The target is bacterial chorismate--pyruvate lyase: MPKYFTTNRTSLLPKTKNKFPINISGNWIDSRDIKVNCPWLESWLLDAGSLTERLQTHCQTFRLEVIGYQKHPVAPKDALKINCNPNKIVIREVVLLGDDTPWVFAHTIIPQVLFENGCSNLAKLGDEPLSNVIFSDANFLRQPFELTTLEINNSLLSDLSISTSQILWGRRSVFKYKEHKMMIEEVFLPSSPAYAGLKNLN

The starting design is an 86-residue minibinder: MSEEELPPEDREKYRQVMRLVEELNRNPRISAELRGVFRHGNHREFYVRINGMVQVFKVRRGRSYSKLDGRSFPREIREAVRRHIR

Predicted complex (target, then binder):
């Protein structure tokens, strides 16, 4: 079921660390209980629509690089959140790039049962954006977002060989698919348009 | 945000959005607010926060072309959007 991604293209990500899963070490808080003081950033963190489609409007060239897409267990707390067997999981980690620059790191937790009995398009996904599967199938229902900040020295950045002087933001949401759930966690990386200074003033 | 802060070509969409916000806020379980408008060349993005999510209405040449995300919003909210956003 899970596939290793193989490409003839030159990766734009450093390969000095061959870690999978990289994971996101966040302190996830219900979006209603955390304050985002910048309306532009808030609009990205809480965007109910396709992140991939929005990112594509901000660049000339959009690419997705798969870090890994394979079976891997999850921590009991993550399994409880989506009511699944922690040892029957597929993890998918990707980086979304705009104009050859890393913009989003995504970590998706998918119970194996979704591959076997629910959504066959997940098995065929390969190097295409996960949002293509989610937003093309009305059986997917998004639950409210949780948010986290990530400190400038967090392990995600070192594992991706990215340096920054700013605190980063991540979001996660659970998608319900019939009687099953999966969870998507996304971190907006330093060069993301989510951090651009924008004029949304009142 | 007020209508006068927008160029004339964006004011009809602003009125559509504000009518939506007003209708949604009549339900005490819904909190809706226009958070801002982003201008990007010929595109506009109207950011409407509805409870804990943001619906972005993407507008080009006065027409909305954003998909309404039925998986993120209850039917009542989706129907209100269809009534007001063209």
């Amino acid at each position: 079921m899970p596939k290793y991604f193989t490409t003839n293209r030159t990766s734009l990500l450093p390969k000095t660390k061959n870690k999978f899963p990289i994971n996101i070490s966040g302190n996830w808080i219900d979006s209603r209980d955390i304050k985002v003081n910048c309306p532009w950033l808030e609009s990205w963190l809480l965007d109910a629509g396709s992140l991939t489609e929005r990112l594509q409007t901000h660049c000339q060239t959009f690419r997705l690089e798969v870090i890994g897409y394979q079976k891997h267990p999850v921590a009991p707390k993550d399994a409880l959140k989506i009511n699944c067997n922690p040892n029957k999981i597929v993890i998918r980690e990707v980086v979304l790039l705009g104009d050859d620059t890393p913009w989003v790191f995504a970590h998706t937790i998918i119970p194996q049962v979704l591959f076997e009995n629910g959504c066959s398009n997940l098995a065929k996904l390969g190097d295409e954006p996960l949002s293509n599967v989610i937003f093309s199938d009305a059986n997917f229902l998004r639950q409210p977002f949780e948010l986290t900040t990530l400190e400038i020295n967090n392990s995600l950045l070192s594992d991706l060989s990215i340096s920054t002087s700013q605190i980063l933001w991540g979001r996660r949401s659970v998608f319900k698919y019939k009687e099953h759930k999966m969870m998507i966690e996304e971190v907006f990386l330093p060069s993301s348009p989510a951090y651009a200074g924008l004029k949304n003033l009142n | 945000m007020s209508e006068e802060e927008l160029p004339p070509e964006d004011r009809e969409k602003y009125r559509q959005v504000m009518r939506l916000v007003e209708e949604l806020n009549r339900n005490p379980r819904i909190s809706a607010e226009l958070r801002g408008v982003f201008r990007h060349g010929n595109h506009r993005e109207f950011y409407v926060r509805i409870n804990g999510m943001v619906q972005v209405f993407k507008v080009r040449r006065g027409r909305s072309y954003s998909k309404l995300d039925g998986r993120s919003f209850p039917r009542e909210i989706r129907e209100a959007v269809r009534r007001h956003i063209r």

Every structure and every effect on binding here is a computational prediction, with nothing measured.

Q: The binder's S72, in a loop, hydrogen-bonds to the backbone of target A48. Is it true that S72→R would leave binding unaffected?

A: No, binding is predicted to drop. R72 lies against target A48, F135 and R142, and repulsion between the two arginines probably outweighs the extra packing. The starting sequence remains the best design so far.

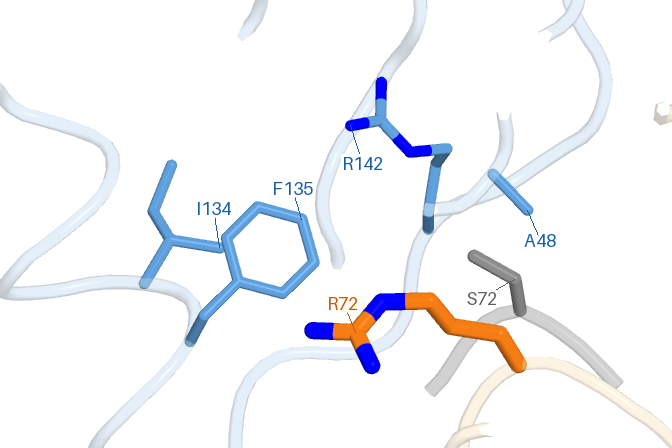
S72→R, with the old side chain in gray, the new one in orange, and target A48, I134, F135 and R142 in blue. Dashes in these pictures mark polar contacts in a single prediction; the text counts only contacts that most of the models share.

Q: On the binder's first strand, R35 forms a salt bridge with target E42. Is R35→K worth making?

A: Not for binding, where little change is expected. K35 only grazes E42, and binder R49 also stops packing against that glutamate. The salt bridge from position 35 seems dispensable, but with nothing gained, R35 stays.

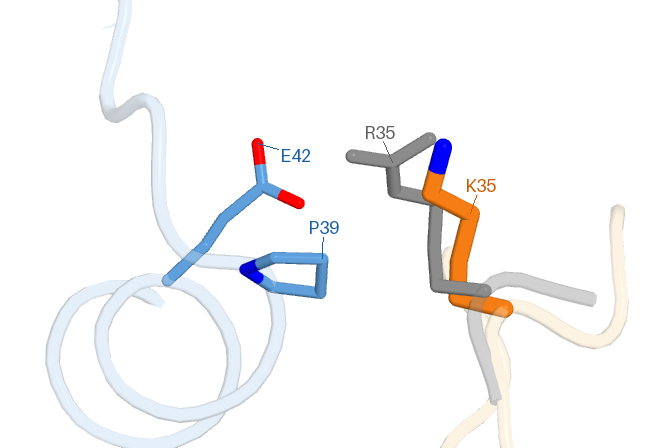
R35→K beside target P39 and E42.

Q: On the binder's second helix, D69 rests on target F135, while R71 packs against target F135, F140 and L141 and hydrogen-bonds to the backbone of I134, F135, D137 and R142. Do D69→H and R71→K, with R35→D at the salt bridge, hold the target more firmly?

A: No, far less firmly in the prediction, and no reliable pose emerges. Lysine cannot reproduce arginine's spread of hydrogen bonds, and D35 may repel target E42, but the blame cannot be divided. All three are discarded.

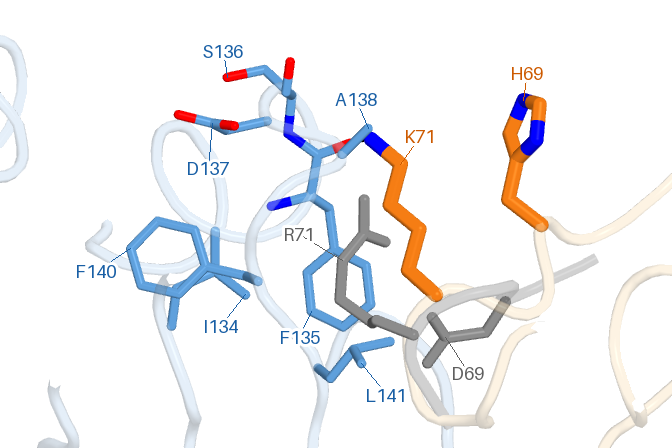
R71→K and D69→H near target I134, F135, D137, F140 and L141.

Q: Binder V54, on the third strand, packs against target S43 and L46 and pairs its backbone with L46 and A48. Does V54→G weaken binding when joined by R35→Y near target E42 and S72→E near target A48?

A: Yes, predicted binding falls steeply, and the set is rejected. The pose is too uncertain to read. Glycine removes the side chain and could loosen the paired strand, though either companion may also hurt.

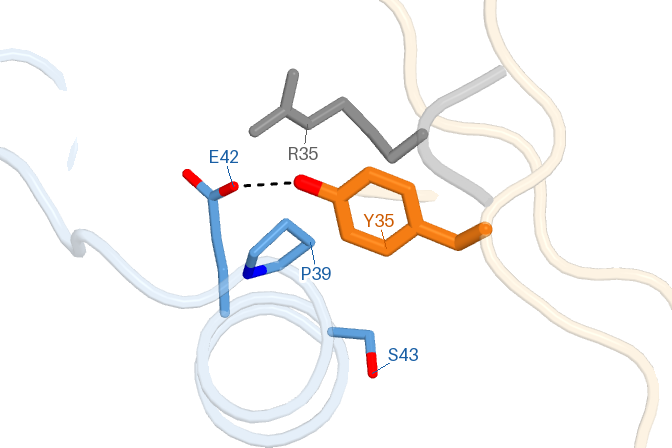
R35→Y with target P39, E42 and S43.

Q: Binder R49, on the second strand, forms a salt bridge with target E42 and packs against it and L46. The binder's M1 has no lasting contact. Do M1→H and R49→Q make a better binder?

A: No, it is predicted to bind worse, with no dependable placement, so neither is kept. Losing the positive charge beside E42 is a plausible cause, although R49→Q is not tested alone.

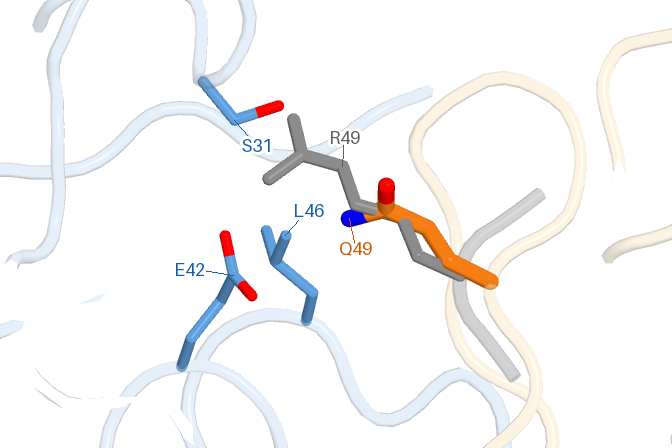
R49→Q with target S31, E42 and L46.

Q: Binder V56, on the third strand, only brushes target R54. Is it true that binding would be unaffected by V56→H, along with R35→Y near target E42 and R71→E near target F135?

A: No, a large drop is predicted, and all three are set aside. There is no trustworthy pose to inspect. One suspect is E71, whose side chain cannot donate hydrogen bonds to backbone carbonyls as arginine's does.

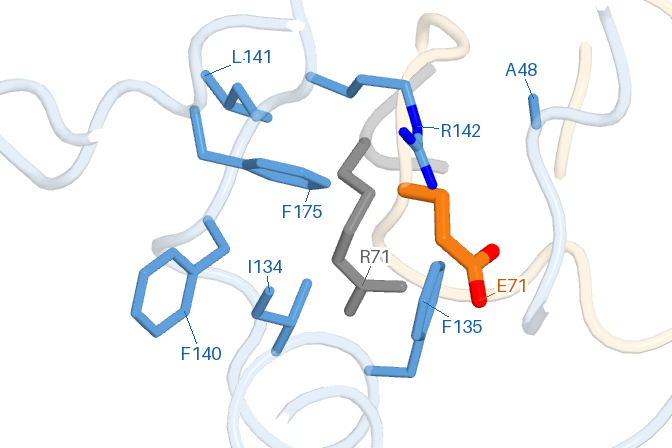
R71→E among target I134, F135, F140, L141 and R142.

Q: Consider R35→A, D69→N and S72→E, at binder positions that touch target E42, F135 and A48 respectively. Are they worth making?

A: Probably not, since binding is predicted to fall sharply. No pose is firm enough to explain why. Both designs containing E72 fare badly, perhaps because a longer side chain fits poorly there, but both carry other substitutions. We keep the starting sequence.

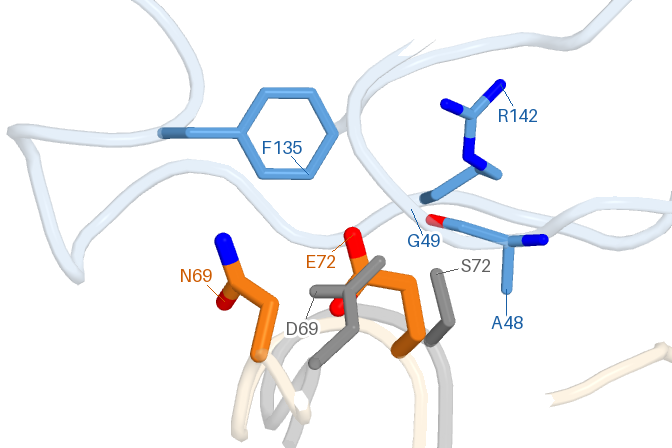
S72→E and D69→N with target A48, G49, F135 and R142.

Q: Binder F38, on the first strand, sits against target W40 and L198. Does F38→Y, paired with D69→F beside target F135, hold the target more firmly than the best design so far does?

A: No, about as firmly by prediction, and neither is adopted. Y38 keeps W40 and trades L198 for K199, suggesting that either aromatic ring can serve. F69 only skims target A48 and F135, while binder R71 loses its hydrogen bonds to target I134 and D137 and its packing against F140.

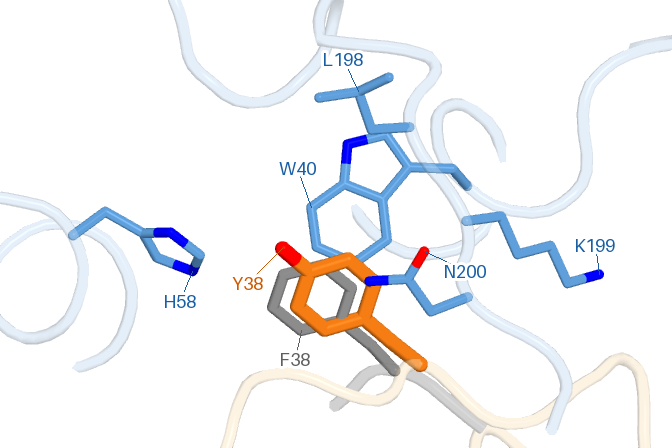
F38→Y with target W40, L198 and K199.

Q: Binder R49 and V54 both touch target L46, with R49 also reaching E42 and V54 reaching S43. Do R49→Q and V54→L weaken binding?

A: Yes, the predicted loss is large, the pose is unresolved, and both are dropped. This is worse than R49→Q with M1→H, hinting that leucine adds a cost, possibly because it suits a strand less well than valine.

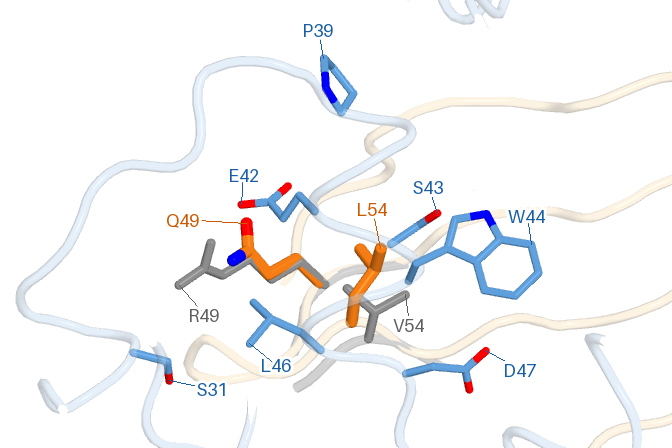
V54→L and R49→Q laid onto the earlier design's pose, with target E42, S43, L46 and D47.

Q: Binder K58, on the third strand, has no steady partner on the target. Does K58→E improve binding when combined with R49→H at the salt bridge to target E42?

A: No, computed binding is worse, so the pair is left behind. H49 still touches E42, but a hydrogen bond replaces the salt bridge and the packing against target L46 disappears. E58 barely reaches target T57, and binder R71 loses its bond to target D137. Position 49 again seems to prefer arginine, though the substitutions are not separated.

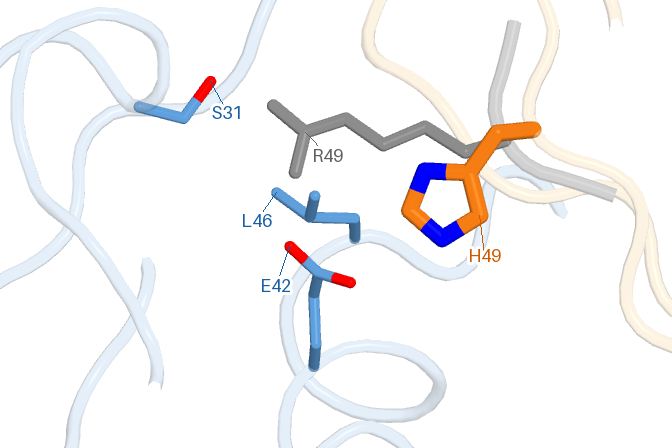
R49→H with target S31, E42 and L46.

Q: Return to binder V56 and its glancing contact with target R54. Is it true that V56→R would leave binding unaffected?

A: No, binding is predicted to rise greatly. R56 forms a salt bridge with target D47 and packs along target R54. Reaching that aspartate apparently outweighs the nearby positive charge, as well as the loss of binder R49's packing against E42 and binder R71's bond to D137. This becomes the best design so far, and we build on it.

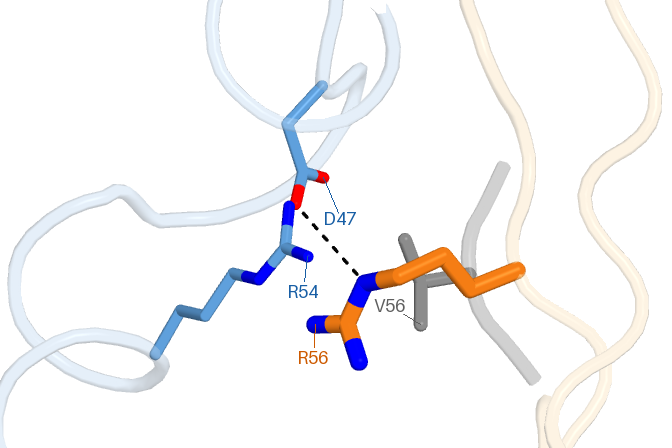
V56→R with target D47 and R54.

Q: Binder V54 still lies against target S43 and L46. Is V54→I worth making?

A: Not for binding, which is expected to stay about level, so valine remains. I54 preserves that packing and the backbone pairing and adds target E42, while binder Y47 loses target W40. Isoleucine branches close to the backbone as valine does, unlike glycine or leucine, which may explain why it is tolerated.

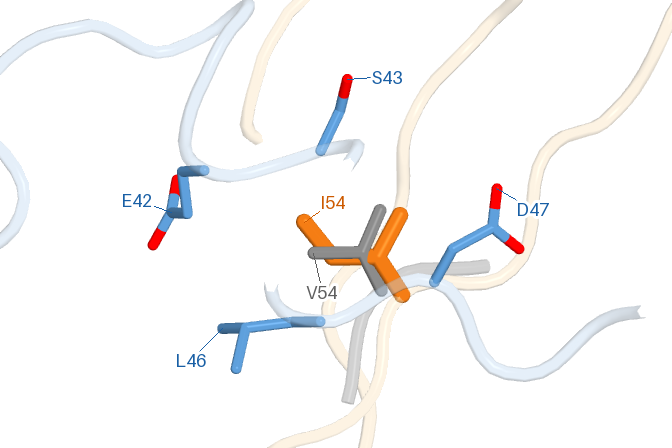
V54→I with target E42, S43, L46 and D47.

Q: Binder R56 now bridges to target D47, while binder K58 has no regular contact. Do R56→V and K58→F leave the target bound more firmly?

A: No, less firmly in the model, and R56 and K58 stay. V56 only brushes target D47 and R54. F58 packs against R54, and binder E45 engages target R54 and H58, but binder Y47 swaps target W40 for P39 and R49 loses L46. Given the effect of V56→R alone, the missing D47 salt bridge is the likely cost.

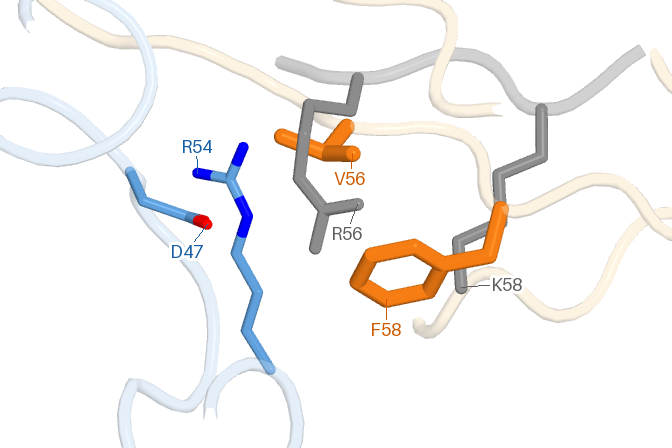
R56→V and K58→F with target D47 and R54.

Q: Does R35→P, replacing the binder's first-strand partner for target E42, weaken binding?

A: Yes, it is predicted to, and it is rejected. P35 hardly touches target P39 and E42, and binder R49 shifts its packing from target L46 to E42. Since lysine gives up the same salt bridge without evident penalty, the likelier problem is proline's constrained backbone, which suits strands poorly.

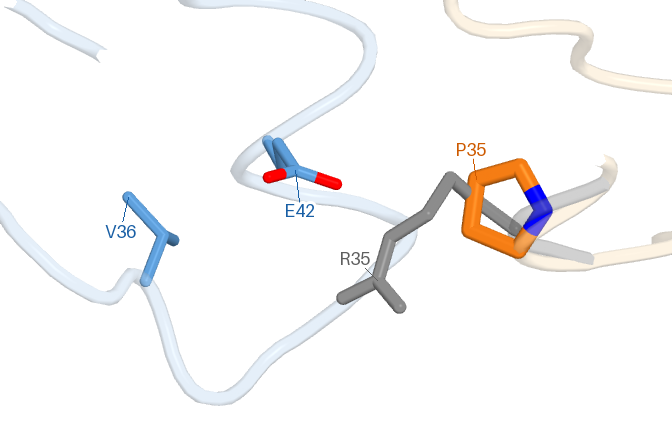
R35→P with target V36 and E42.

Q: Binder R39, also on the first strand, makes no consistent contact with the target. Does R39→K make a better binder?

A: No, predicted binding stays about the same. K39 finds no partner either and keeps the charge, so the interface presumably notices little. The best design so far is unchanged.

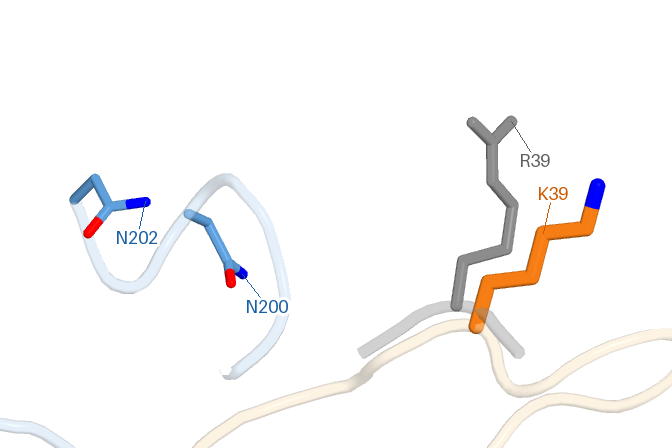
R39→K with target N200 and N202.

Q: Binder L68, on the second helix, likewise lacks a steady contact. Is it true that L68→S together with R39→K would leave binding unaffected?

A: No, binding is predicted to rise. K39 remains unengaged and S68 just grazes target D47, but binder R71 regains its hydrogen bond to the backbone of target D137, and binder S72 gains one to that of R142. Because R39→K alone is neutral, L68→S probably makes the difference, perhaps by letting the helix settle closer. Both are carried forward.

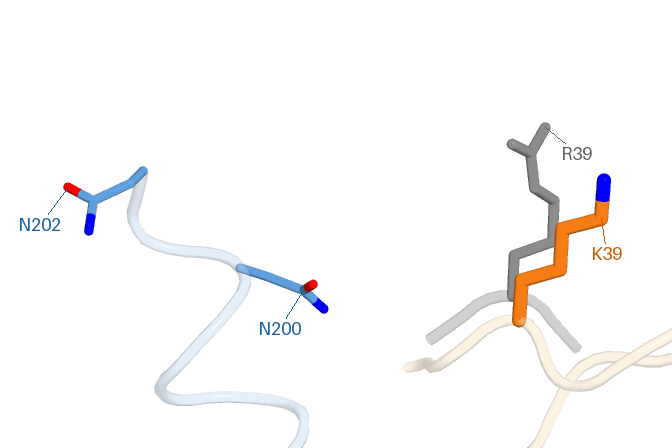
R39→K in the paired design, with target N200 and N202.

Q: Binder H40, on the first strand, rests against target H58, and binder D69 against target F135, while Q55 on the third strand has no stable contact. Are H40→V, Q55→V and D69→Q worth making?

A: Probably, yes. A gain in binding is predicted, and all three are kept. V40 packs against target W40, V55 brushes A48, and Q69 lightly touches D47, A48 and G49. Binder V37 gains backbone hydrogen bonds to target N200 and L201, and F38 picks up target L198. The valines may steady their strands, but no single substitution can claim the credit.

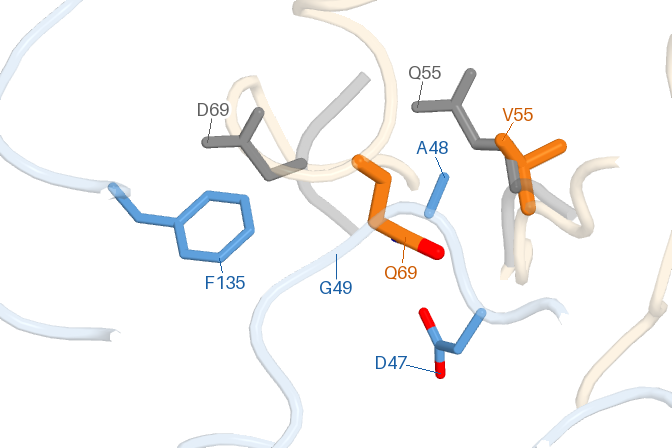
D69→Q and Q55→V with target D47, A48, G49 and F135.

The best design overall carries R39→K, H40→V, Q55→V, V56→R, L68→S and D69→Q. It has a confidently modelled interface and is predicted to bind far better than the start.

Its sequence is: MSEEELPPEDREKYRQVMRLVEELNRNPRISAELRGVFKVGNHREFYVRINGMVVRFKVRRGRSYSKSQGRSFPREIREAVRRHIR

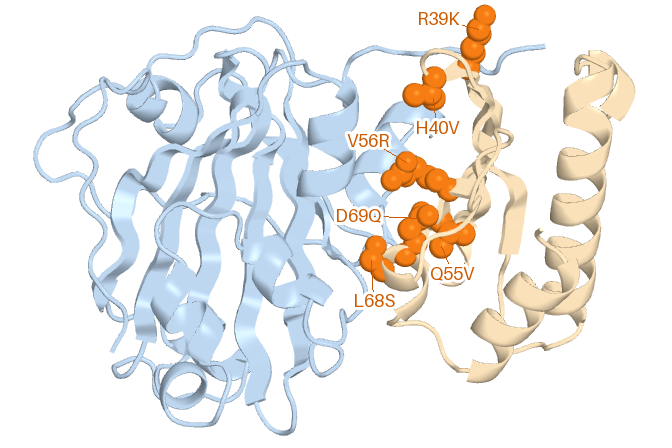
The whole final complex, with the target pale blue, the binder pale orange and the side chains that differ from the start as orange spheres.

What, then, does this target want? The predictions most clearly favor arginine at binder position 56, reaching target D47. They also lean toward arginine at 49 against target E42 and L46, whereas position 35 accepts lysine as well as arginine. Position 54 suits valine or isoleucine, its backbone paired with target L46 and A48. Around target W40, the favored design places aromatic rings at 38 and 47 and valine at 40, while its M53 and F73 cover target A48. It keeps R71 to hydrogen-bond with the target backbone around F135, with small serines at 68 and 72.

The predictions argue against proline at binder position 35 and arginine at 72, beside target R142. Less certainly, since these changes appear only in combinations, they discourage replacing R49 or R71, putting glycine or leucine at 54, and putting glutamate at 72.